The target is a response regulatory domain from Pseudomonadota, the kind of module that bacterial signalling systems typically switch by placing a phosphate on an aspartate. Its sequence may be one domain of a longer protein.

Target sequence: MRILLVDDDPFMLSMLADMLEDLGQLNVRSESDARQALLVLPQYRPDLLVCDLSMPEMDGIEFLRKAADSHFGGTVALLSGMDAGIRQAAETLARAHGLTLLGTIAKPATPAALAELLTQAAARRAG

The site is a patch built from helices and the loops beside them. Ile61, Ile86, Ala89 and Leu93 give it a greasy middle. Around them sit charged and polar residues: Asp59, Glu62, Asp83, Arg65, Arg95 and His97.

The binder is a minibinder of 64 residues, and its two helices supply the positions discussed here. At the outset, the model does not settle it on the target in any one position that can be trusted.

Starting binder: GMSPAERRRDVRRRAKEFREALAGFDELIERLTAELGPDNPEVQFLVRARDSTQPSYEETVAAN

The two are predicted to dock like this:
Amino acid sequence: MRILLVDDDPFMLSMLADMLEDLGQLNVRSESDARQALLVLPQYRPDLLVCDLSMPEMDGIEFLRKAADSHFGGTVALLSGMDAGIRQAAETLARAHGLTLLGTIAKPATPAALAELLTQAAARRAG
Amino acid sequence: GMSPAERRRDVRRRAKEFREALAGFDELIERLTAELGPDNPEVQFLVRARDSTQPSYEETVAAN
């Protein structure tokens, strides 16, 4: 399973990557710049994209729209410290763009939340 | 890949989801603006999300 993490906070990227490695994931790529992540999508072709909603220059809503426009076929999870209502609205919007959304994870992410996300992502790959 | 019938169902589903998202943003913007003020970063995020969604909704509806 190839995993792409997109978050402008390098501490968050390092922490998420460490948690995923501890959960047995060996193919994890991190991008701190949303525009660079969009260039990476067609080359890396991640099975799971974990994207922060609050990013400078290009927020997560704009990033998801552009990922959908480029026909990203993997699964998506949103990572956010924002209010639960905002997270739910963002989920509805991602689905409206035709993305396969698994859900949202509140910051700070926990190993348990990531493990559940990985289980859902694996089920979608099998299916 | 999709058949014409599958494409039409997909367009209708996406249009419904865009309408639901727009309604949710409007409701959240109203409540959070009253609670936190119009300059609050979460309110500004919602305003941007709503504004960027309206053209996508219109484009989706026009495609059907």

Every structure here is computed, and so is every verdict on binding: each is a forecast of interface quality that no experiment has tested.

In each round, one or more substitutions are made in the current lead, and the result is compared with that lead. Try to answer each question before reading on.

## Round 1: position 18

Is the interaction with the target likely to be reinforced by methionine in place of Phe18, in the binder's first helix?

No, it is likely undermined, so the starting binder remains the current lead. Neither version has a dependable modelled position on the target, so there are no contacts to compare. The substitution trades a flat aromatic ring for a flexible, unbranched chain, and losing the ring may be what costs, but that is only an inference.

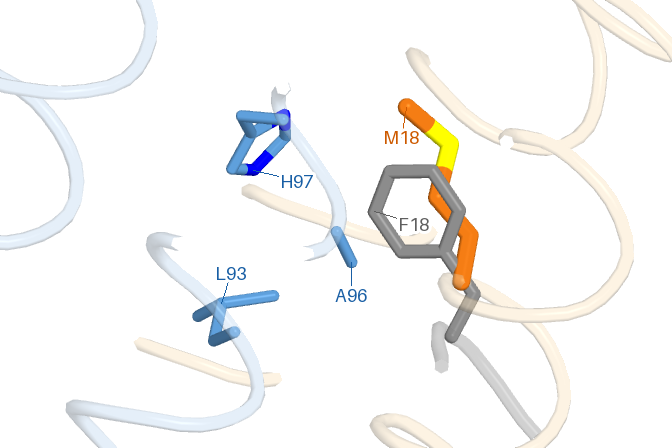
Close-up of methionine in place of the binder's Phe18, near the target's Leu93, Ala96 and His97, with the old side chain gray, the new one orange and the target's residues blue. Here and below, any dashes link polar atoms that lie close in one sampled model; some don't hold up in repeat predictions, and the text doesn't count them.

## Round 2: position 56

In what direction, if any, would aspartate in place of Ser56, in the binder's second helix, move binding to the target?

Upward, by prediction, and the substitution is carried forward. Ser56 has no trusted contact to start from. Asp56 is modelled against the target's His97. Histidine can carry a positive charge, so a negative side chain plausibly suits this spot better than a neutral one.

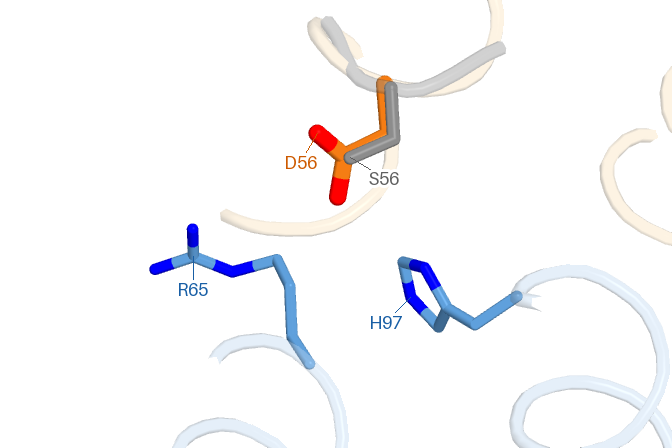
Close-up of aspartate in place of the binder's Ser56, with the target's Arg65 and His97.

## Round 3: positions 14 and 48

What is the expected affinity change when glutamate takes the place of Arg14 and lysine the place of Arg48?

A decrease, so the current lead stays. In that lead, Arg14 in the first helix hydrogen-bonds through its side chain to the backbone of the target's Ala96, and Arg48 in the second helix forms a salt bridge with the target's Asp59. With both substitutions made, no reliable placement remains. Glutamate reverses the charge at 14 while lysine keeps it at 48, which makes the first look the harsher change, but the pair cannot be separated here.

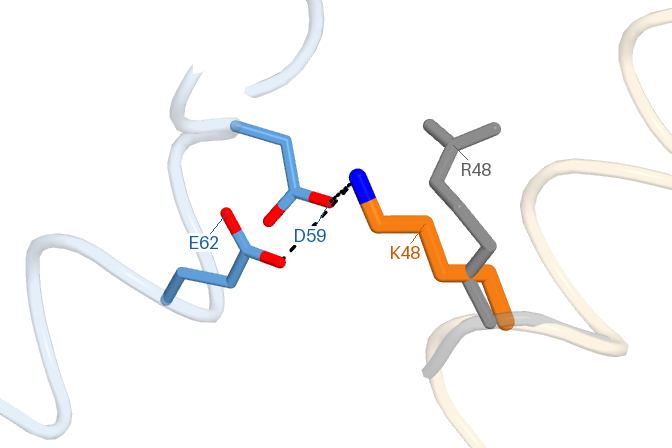
Close-up of lysine in place of the binder's Arg48, with the target's Asp59 and Glu62.

## Round 4: positions 26 and 52

What's the likely effect of arginine in place of Asp26 together with arginine in place of Ser52?

Likely a gain in binding, and both substitutions join the current lead. Position 26, in the first helix, has no lasting contact with the target before or after. Position 52, in the second helix, goes from no contact to a salt bridge with the target's Asp59, the same aspartate that Arg48 pairs with. Opposite charges meeting there may explain the gain, though the round does not isolate Arg52 from Arg26.

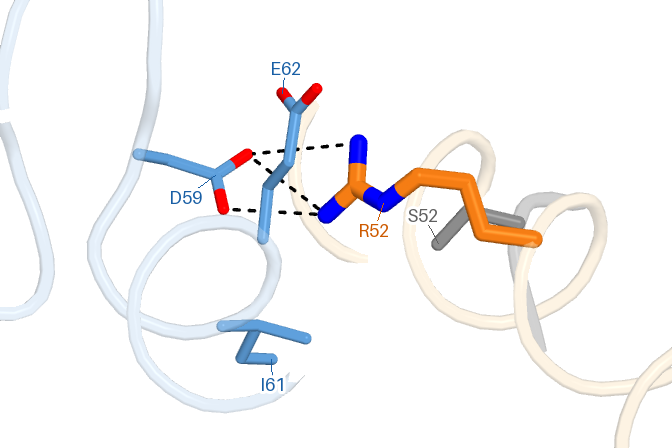
Close-up of arginine in place of the binder's Ser52, with the target's Asp59, Ile61 and Glu62.

## Round 5: position 12

Rate glutamate in place of Arg12, in the binder's first helix: helps, hurts, or neutral?

Neutral, by prediction, and the current lead is kept as it was. Neither side chain makes a steady contact with the target. Reversing a charge is a drastic change in chemistry, but at a position that does not reach the target it may have little to act on.

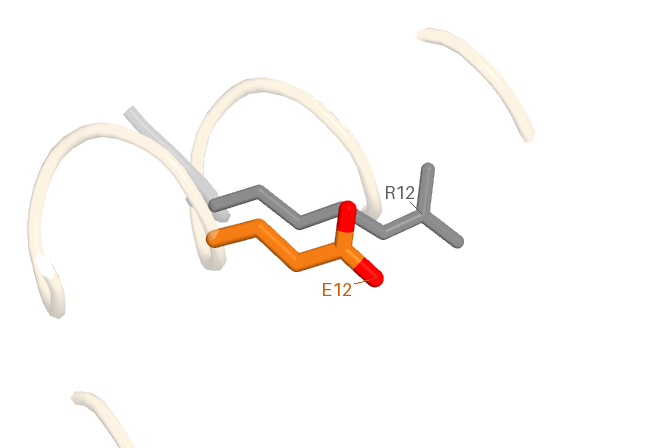
Close-up of glutamate in place of the binder's Arg12, where no target residue is close enough to be drawn.

## Round 6: positions 17 and 25

Is the interaction likely to be reinforced by aspartate in place of Glu17 and tryptophan in place of Phe25, both in the first helix?

No, it is likely undermined, and badly; neither substitution is kept. In the current lead, Glu17 lies against the target's Arg95 and Ala96 and hydrogen-bonds to the backbone of Ala96, while Phe25 fills in against Ala89 and Leu93. The double variant has no trustworthy placement. Tryptophan is bulkier than phenylalanine and may not fit, but the shorter acid at 17 could share the blame.

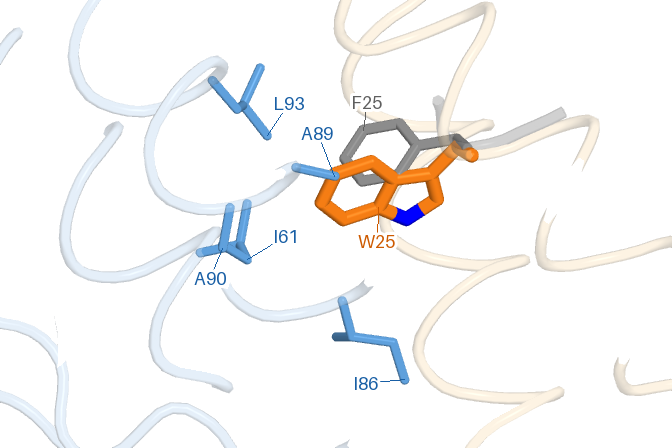
Close-up of tryptophan in place of the binder's Phe25, with the target's Ile61, Ile86, Ala89, Ala90 and Leu93.

## Round 7: position 28

In what direction, if any, would isoleucine in place of Leu28, in the first helix, move binding to the target?

Downward, by prediction, so Leu28 stays in the current lead. Both side chains rest on the target's Gly85 and Ile86, so the local contacts do not tell the two apart. The differences lie elsewhere: the binder's Phe25 picks up Ile61, and its Arg48 loses the salt bridge with Asp59. That lost charge pair is a possible reason for the drop.

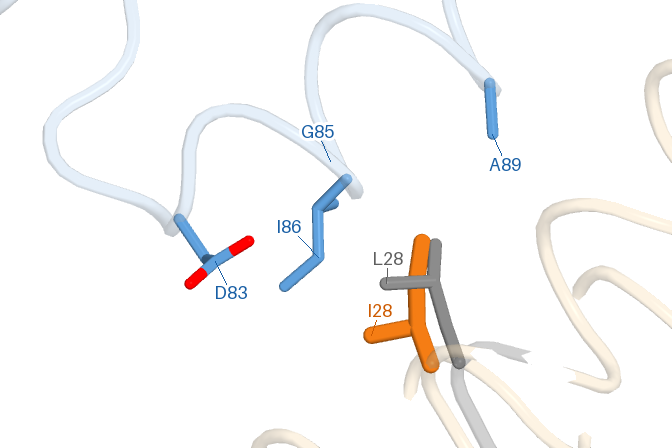
Close-up of isoleucine in place of the binder's Leu28, with the target's Asp83, Gly85, Ile86 and Ala89.

## Round 8: positions 28 and 42

What is the expected affinity change when isoleucine again replaces Leu28, now with methionine in place of Glu42 in the second helix?

A large decrease, and the current lead is unchanged. Ile28 keeps its neighbors, and Met42 touches the target's Met82 as well as the Ile86 that Glu42 already met. The binder's Arg14 and Phe25 also gain contacts, with Ala96 and Ile61. Against that, Phe45 lets go of Leu53 and Ile86, and Arg48 again loses Asp59. The isoleucine is already unfavorable alone; the steeper fall suggests that methionine adds harm, at least in its company.

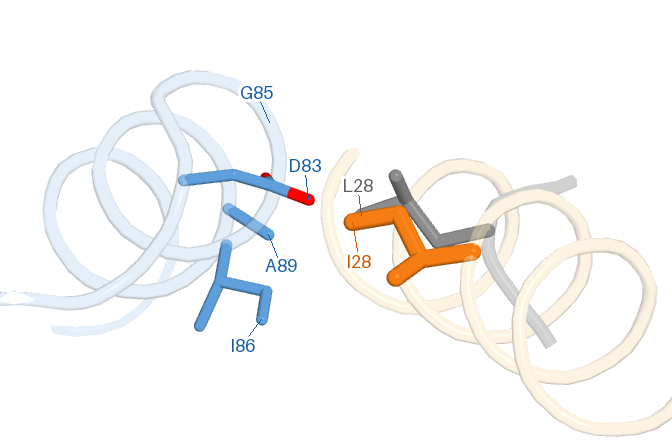
Close-up of isoleucine in place of the binder's Leu28, from the variant that also carries methionine at 42, with the target's Asp83, Gly85, Ile86 and Ala89.

## Round 9: positions 21 and 56

What's the likely effect of leucine in place of Ala21 and tyrosine in place of Asp56?

Likely a heavy loss in binding, so both original residues remain in the current lead. Ala21, in the first helix, nestles against the target's Thr92 and Leu93. Asp56 now forms a salt bridge with the target's Arg65 and also touches His97. The variant keeps no dependable position. Leucine may be too large where alanine fits, and tyrosine lacks aspartate's charge, but the round cannot say which matters more.

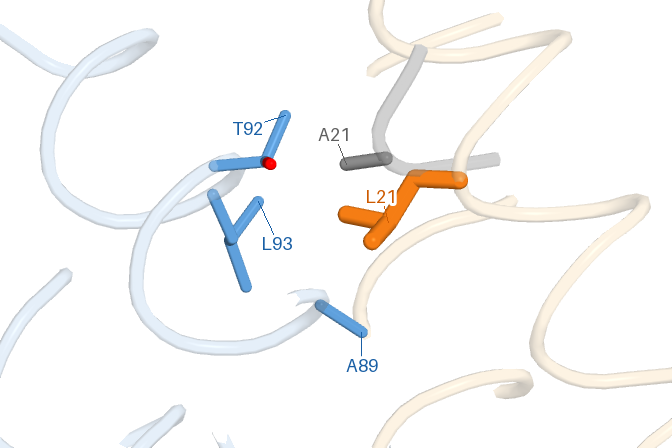
Close-up of leucine in place of the binder's Ala21, with the target's Ala89, Thr92 and Leu93.

## Round 10: positions 28 and 45

Rate phenylalanine in place of Leu28 with tyrosine in place of Phe45: helps, hurts, or neutral?

Hurts, and severely, by prediction; the current lead stands. Leu28 sits on the target's Gly85 and Ile86. Phe45, in the second helix, reaches Leu53, Asp59, Ile61, Met82 and Ile86. No reliable placement survives the pair of substitutions. Tyrosine brings a polar hydroxyl to a largely greasy pocket, a plausible problem, but the bulkier residue at 28 may matter just as much.

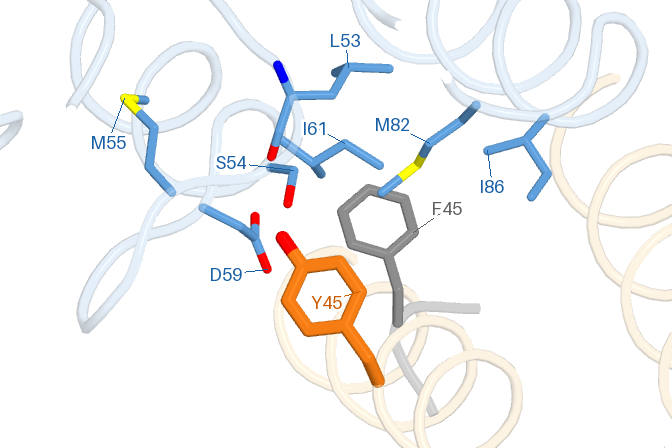
Close-up of tyrosine in place of the binder's Phe45, with the variant laid onto the earlier design's pose and the target's Leu53, Ser54, Met55, Asp59, Ile61, Met82 and Ile86 drawn.

## Round 11: position 24

Is the interaction likely to be reinforced by serine in place of Gly24, in the first helix?

Yes, likely reinforced, and serine enters the current lead. Its own contact is minimal, a light brush against the target's Ala89 where glycine has nothing steady. More changes at a distance: the binder's Leu32 meets Ile86, and Glu42 reaches Met82 and hydrogen-bonds through its side chain to the backbone of Asp83. How one small side chain would bring this about is not clear from the contacts.

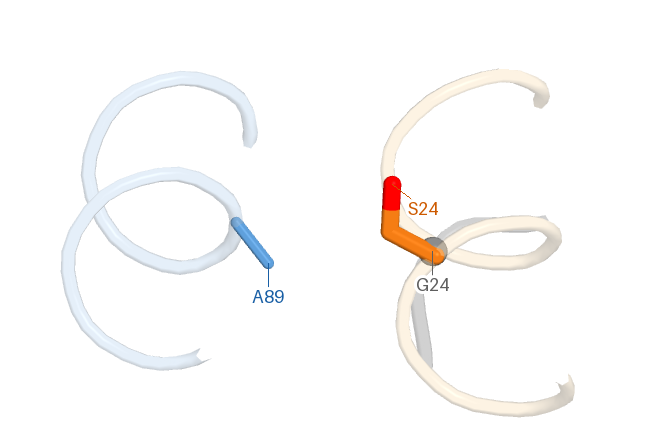
Close-up of serine in place of the binder's Gly24, with the target's Ala89.

## Round 12: positions 10, 17 and 51

In what direction, if any, would glutamate in place of Asp10, leucine in place of Glu17 and asparagine in place of Asp51 move binding, taken together?

Upward, by prediction, and all three are carried forward. Positions 10 and 51 make no steady contact with the target in either form. At 17, the glutamate's hydrogen bond to the backbone of Ala96 disappears, while leucine holds on to Arg95 and Ala96 and adds Thr92. Greasy contact may be worth more than the lost bond here, but the three substitutions were never tested apart.

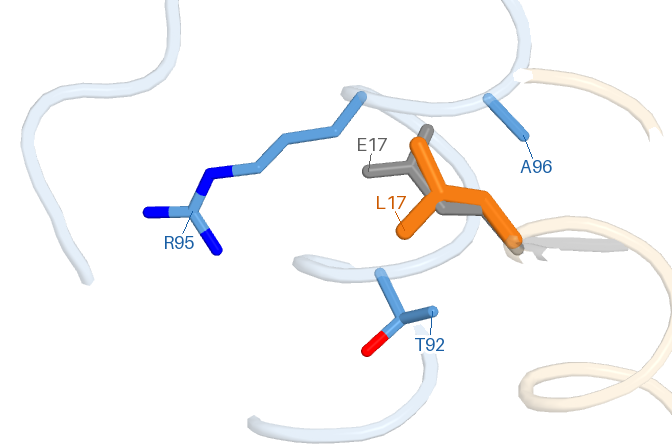
Close-up of leucine in place of the binder's Glu17, with the target's Thr92, Arg95 and Ala96.

## Round 13: position 48

What is the expected affinity change for phenylalanine in place of Arg48?

A decrease, so Arg48 stays in the current lead. Its salt bridge with the target's Asp59 is gone, and Phe48 finds no steady contact in exchange. This substitution is made alone, so the drop belongs to position 48. The likely reason is simple: phenylalanine has no charge to offer an aspartate.

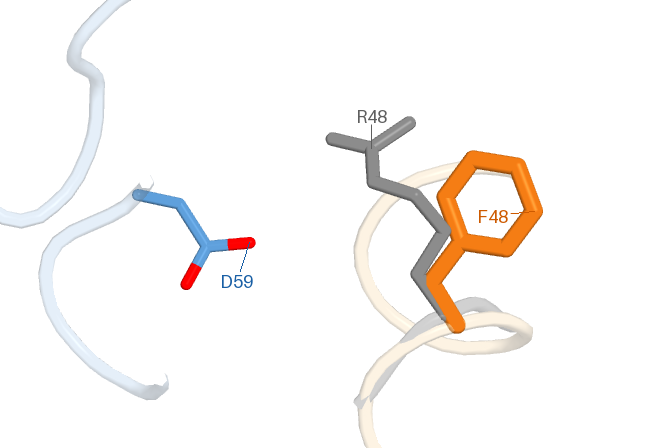
Close-up of phenylalanine in place of the binder's Arg48, with the target's Asp59.

## Round 14: position 60

What's the likely effect of phenylalanine in place of Thr60, late in the second helix?

Likely a gain in binding, and the substitution is carried forward. Neither residue steadily touches the target. Elsewhere, the binder's Arg14 gains contact with His97 and Gly98 and a side-chain hydrogen bond to the backbone of His97, while Asp56 loses its packing against Arg65. The improved contacts of Arg14 fit the result, but nothing shows how position 60 would cause them.

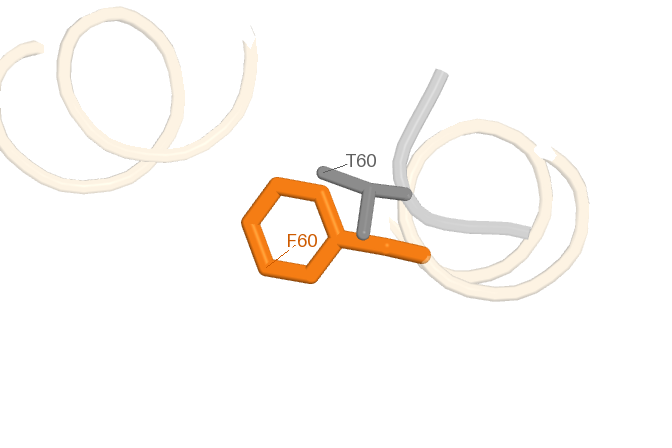
Close-up of phenylalanine in place of the binder's Thr60, where no target residue is close enough to be drawn.

## Round 15: position 25

Rate glycine in place of Phe25: helps, hurts, or neutral?

Hurts, by prediction, and the current lead keeps its phenylalanine. Phe25 lies against the target's Ala89 and Leu93; Gly25 has no steady contact at all. With no side chain, glycine presumably leaves that greasy surface uncovered. Here the substitution stands alone, so the loss can be assigned to position 25.

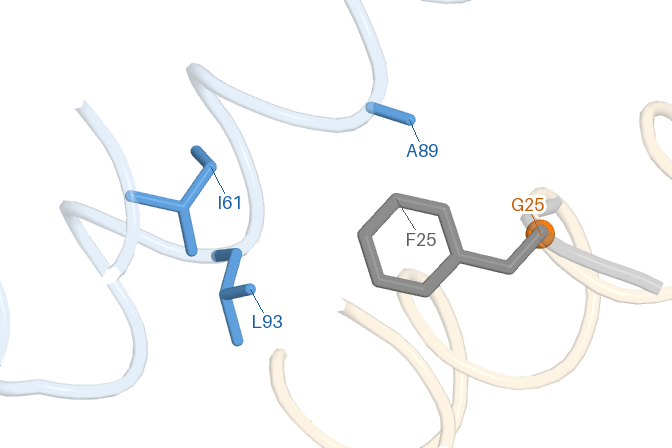
Close-up of glycine in place of the binder's Phe25, with the target's Ile61, Ala89 and Leu93.

## Round 16: positions 14 and 53

Is the interaction likely to be reinforced by leucine in place of Arg14 and valine in place of Thr53?

No, it is likely undermined, and strongly, so the current lead stays. Arg14 loses its hydrogen bonds to the backbone of Ala96 and His97, and Leu14 touches only Ala96. Val53, in the second helix, keeps the contact with Leu93 that Thr53 had. Asp56 regains its packing on Arg65, evidently not enough to compensate. Leucine's side chain cannot hydrogen-bond, which points towards position 14, though without proof.

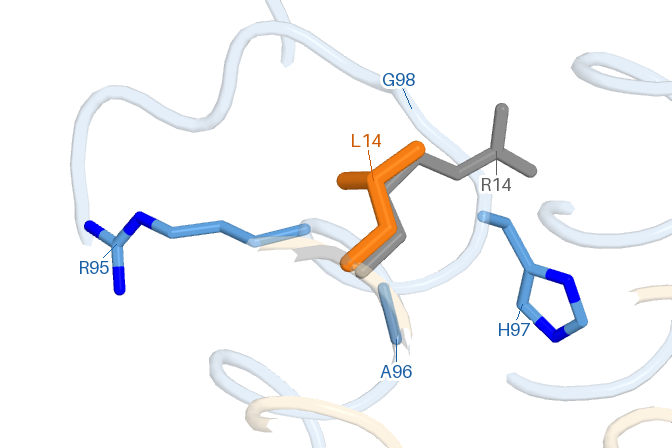
Close-up of leucine in place of the binder's Arg14, with the target's Arg95, Ala96, His97 and Gly98.

## Round 17: positions 17 and 52

In what direction, if any, would phenylalanine in place of Leu17 and histidine in place of Arg52 move binding?

Downward, by prediction, and neither is adopted into the current lead. Phe17 meets the same three target residues as Leu17: Thr92, Arg95 and Ala96. Position 52 changes more. Arg52 has a salt bridge with Asp59 and contact with Glu62, whereas His52 only grazes Arg65. The lost charge pairing is the likelier reason, but the larger ring at 17 is not cleared.

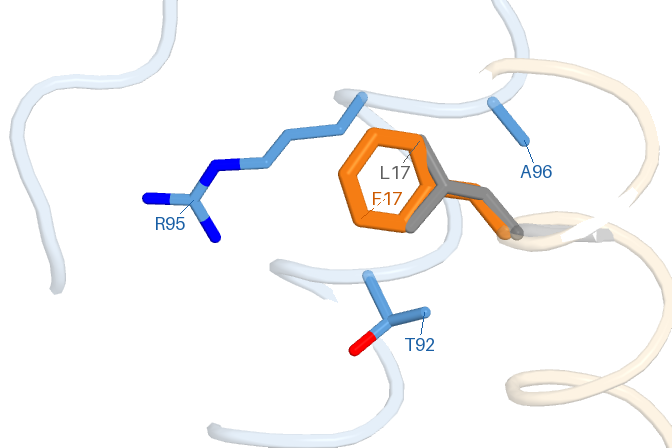
Close-up of phenylalanine in place of the binder's Leu17, with the target's Thr92, Arg95 and Ala96.

## Round 18: positions 17, 20 and 48

What is the expected affinity change when isoleucine replaces Leu17, leucine replaces Glu20 and glutamine replaces Arg48?

A large decrease, so the current lead is retained. The binder is modelled in a different position altogether: Ile17 now meets Ser54, Met82 and Ile86, and Leu20 meets Asp59, where Glu20 had only grazed Thr92. Gln48 has no steady contact in place of the salt bridge with Asp59. Glutamine carries no charge, so that loss may contribute, but three substitutions and a shifted binder leave the cause open.

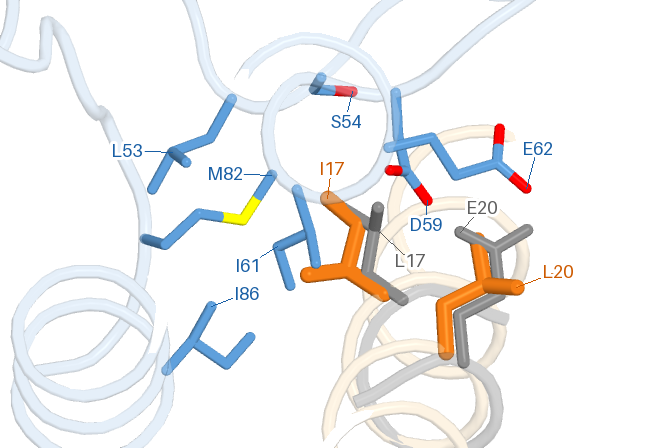
Close-up of isoleucine in place of Leu17 and leucine in place of Glu20 in the binder, with the old binder laid onto the new pose and the target's Leu53, Ser54, Asp59, Ile61, Glu62, Met82 and Ile86 drawn.

## Round 19: position 46

What's the likely effect of serine in place of Leu46, in the second helix?

Likely a severe loss in binding, so Leu46 remains. It rests on the target's Ile86, and Ser46 has no steady contact. A small polar side chain is a poor stand-in for a greasy one against isoleucine, which probably explains much of the fall. No other substitution shares the blame.

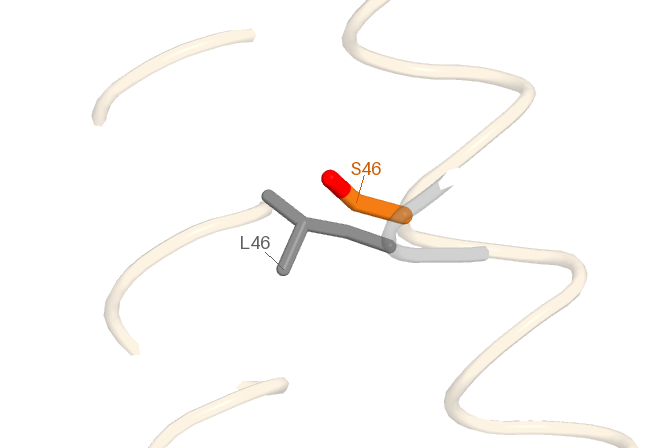
Close-up of serine in place of the binder's Leu46, with the old binder laid onto the new pose and no target residue close enough to be drawn.

## What this target wants from a binder

The best design overall is the lead that emerged from round 14. It is predicted to bind far better than the starting binder, through an interface the model now places with confidence.

Final binder: GMSPAERRREVRRRAKLFREALASFRELIERLTAELGPDNPEVQFLVRARNRTQPDYEEFVAAN

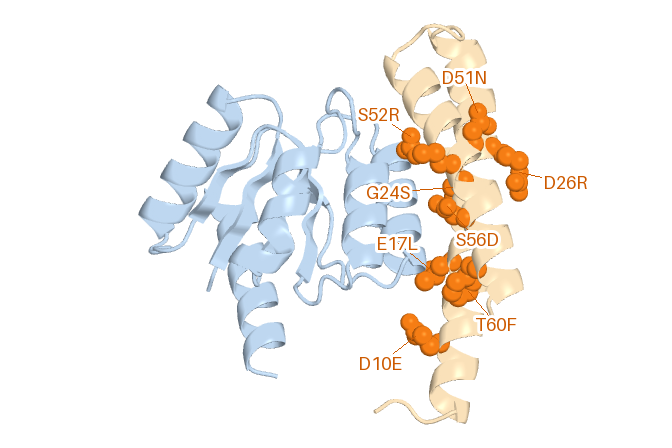
The whole final complex, with the target pale blue, the binder pale orange and the side chains that differ from the start shown as orange spheres.

The predictions favor a greasy core with charged residues around it. In the core, Phe25, Leu28, Phe45 and Leu46 cover the target's Ile86, Ala89, Leu93 and their neighbors. The clearest evidence is at 25, 28 and 46, where glycine, isoleucine and serine each do worse alone. Phenylalanine at 45 is supported only by a paired test. Phe18 also looks worth keeping, while Ala21 may need to stay small.

Around the core, charge should answer charge. Arg48 faces Asp59, and no replacement tried there is favored: phenylalanine fails alone, lysine and glutamine in company. Arg52 supports the same aspartate, and Asp56 suits Arg65 and His97. Arg14 appears to need a side chain that can hydrogen-bond to the backbone at Ala96 and His97. Glu42 seems better left acidic. At 17, leucine is the favored choice so far, though it was never tested alone.

What to avoid, then, is polarity in the core, uncharged residues opposite Asp59, and swaps that assume similar side chains are interchangeable. Keeping the same contacts is no guarantee, as isoleucine at 28 shows. Nor are positions away from the target all alike: 12 tolerates a reversed charge, while 60 is predicted to improve binding without touching the target, for reasons the contacts leave unexplained.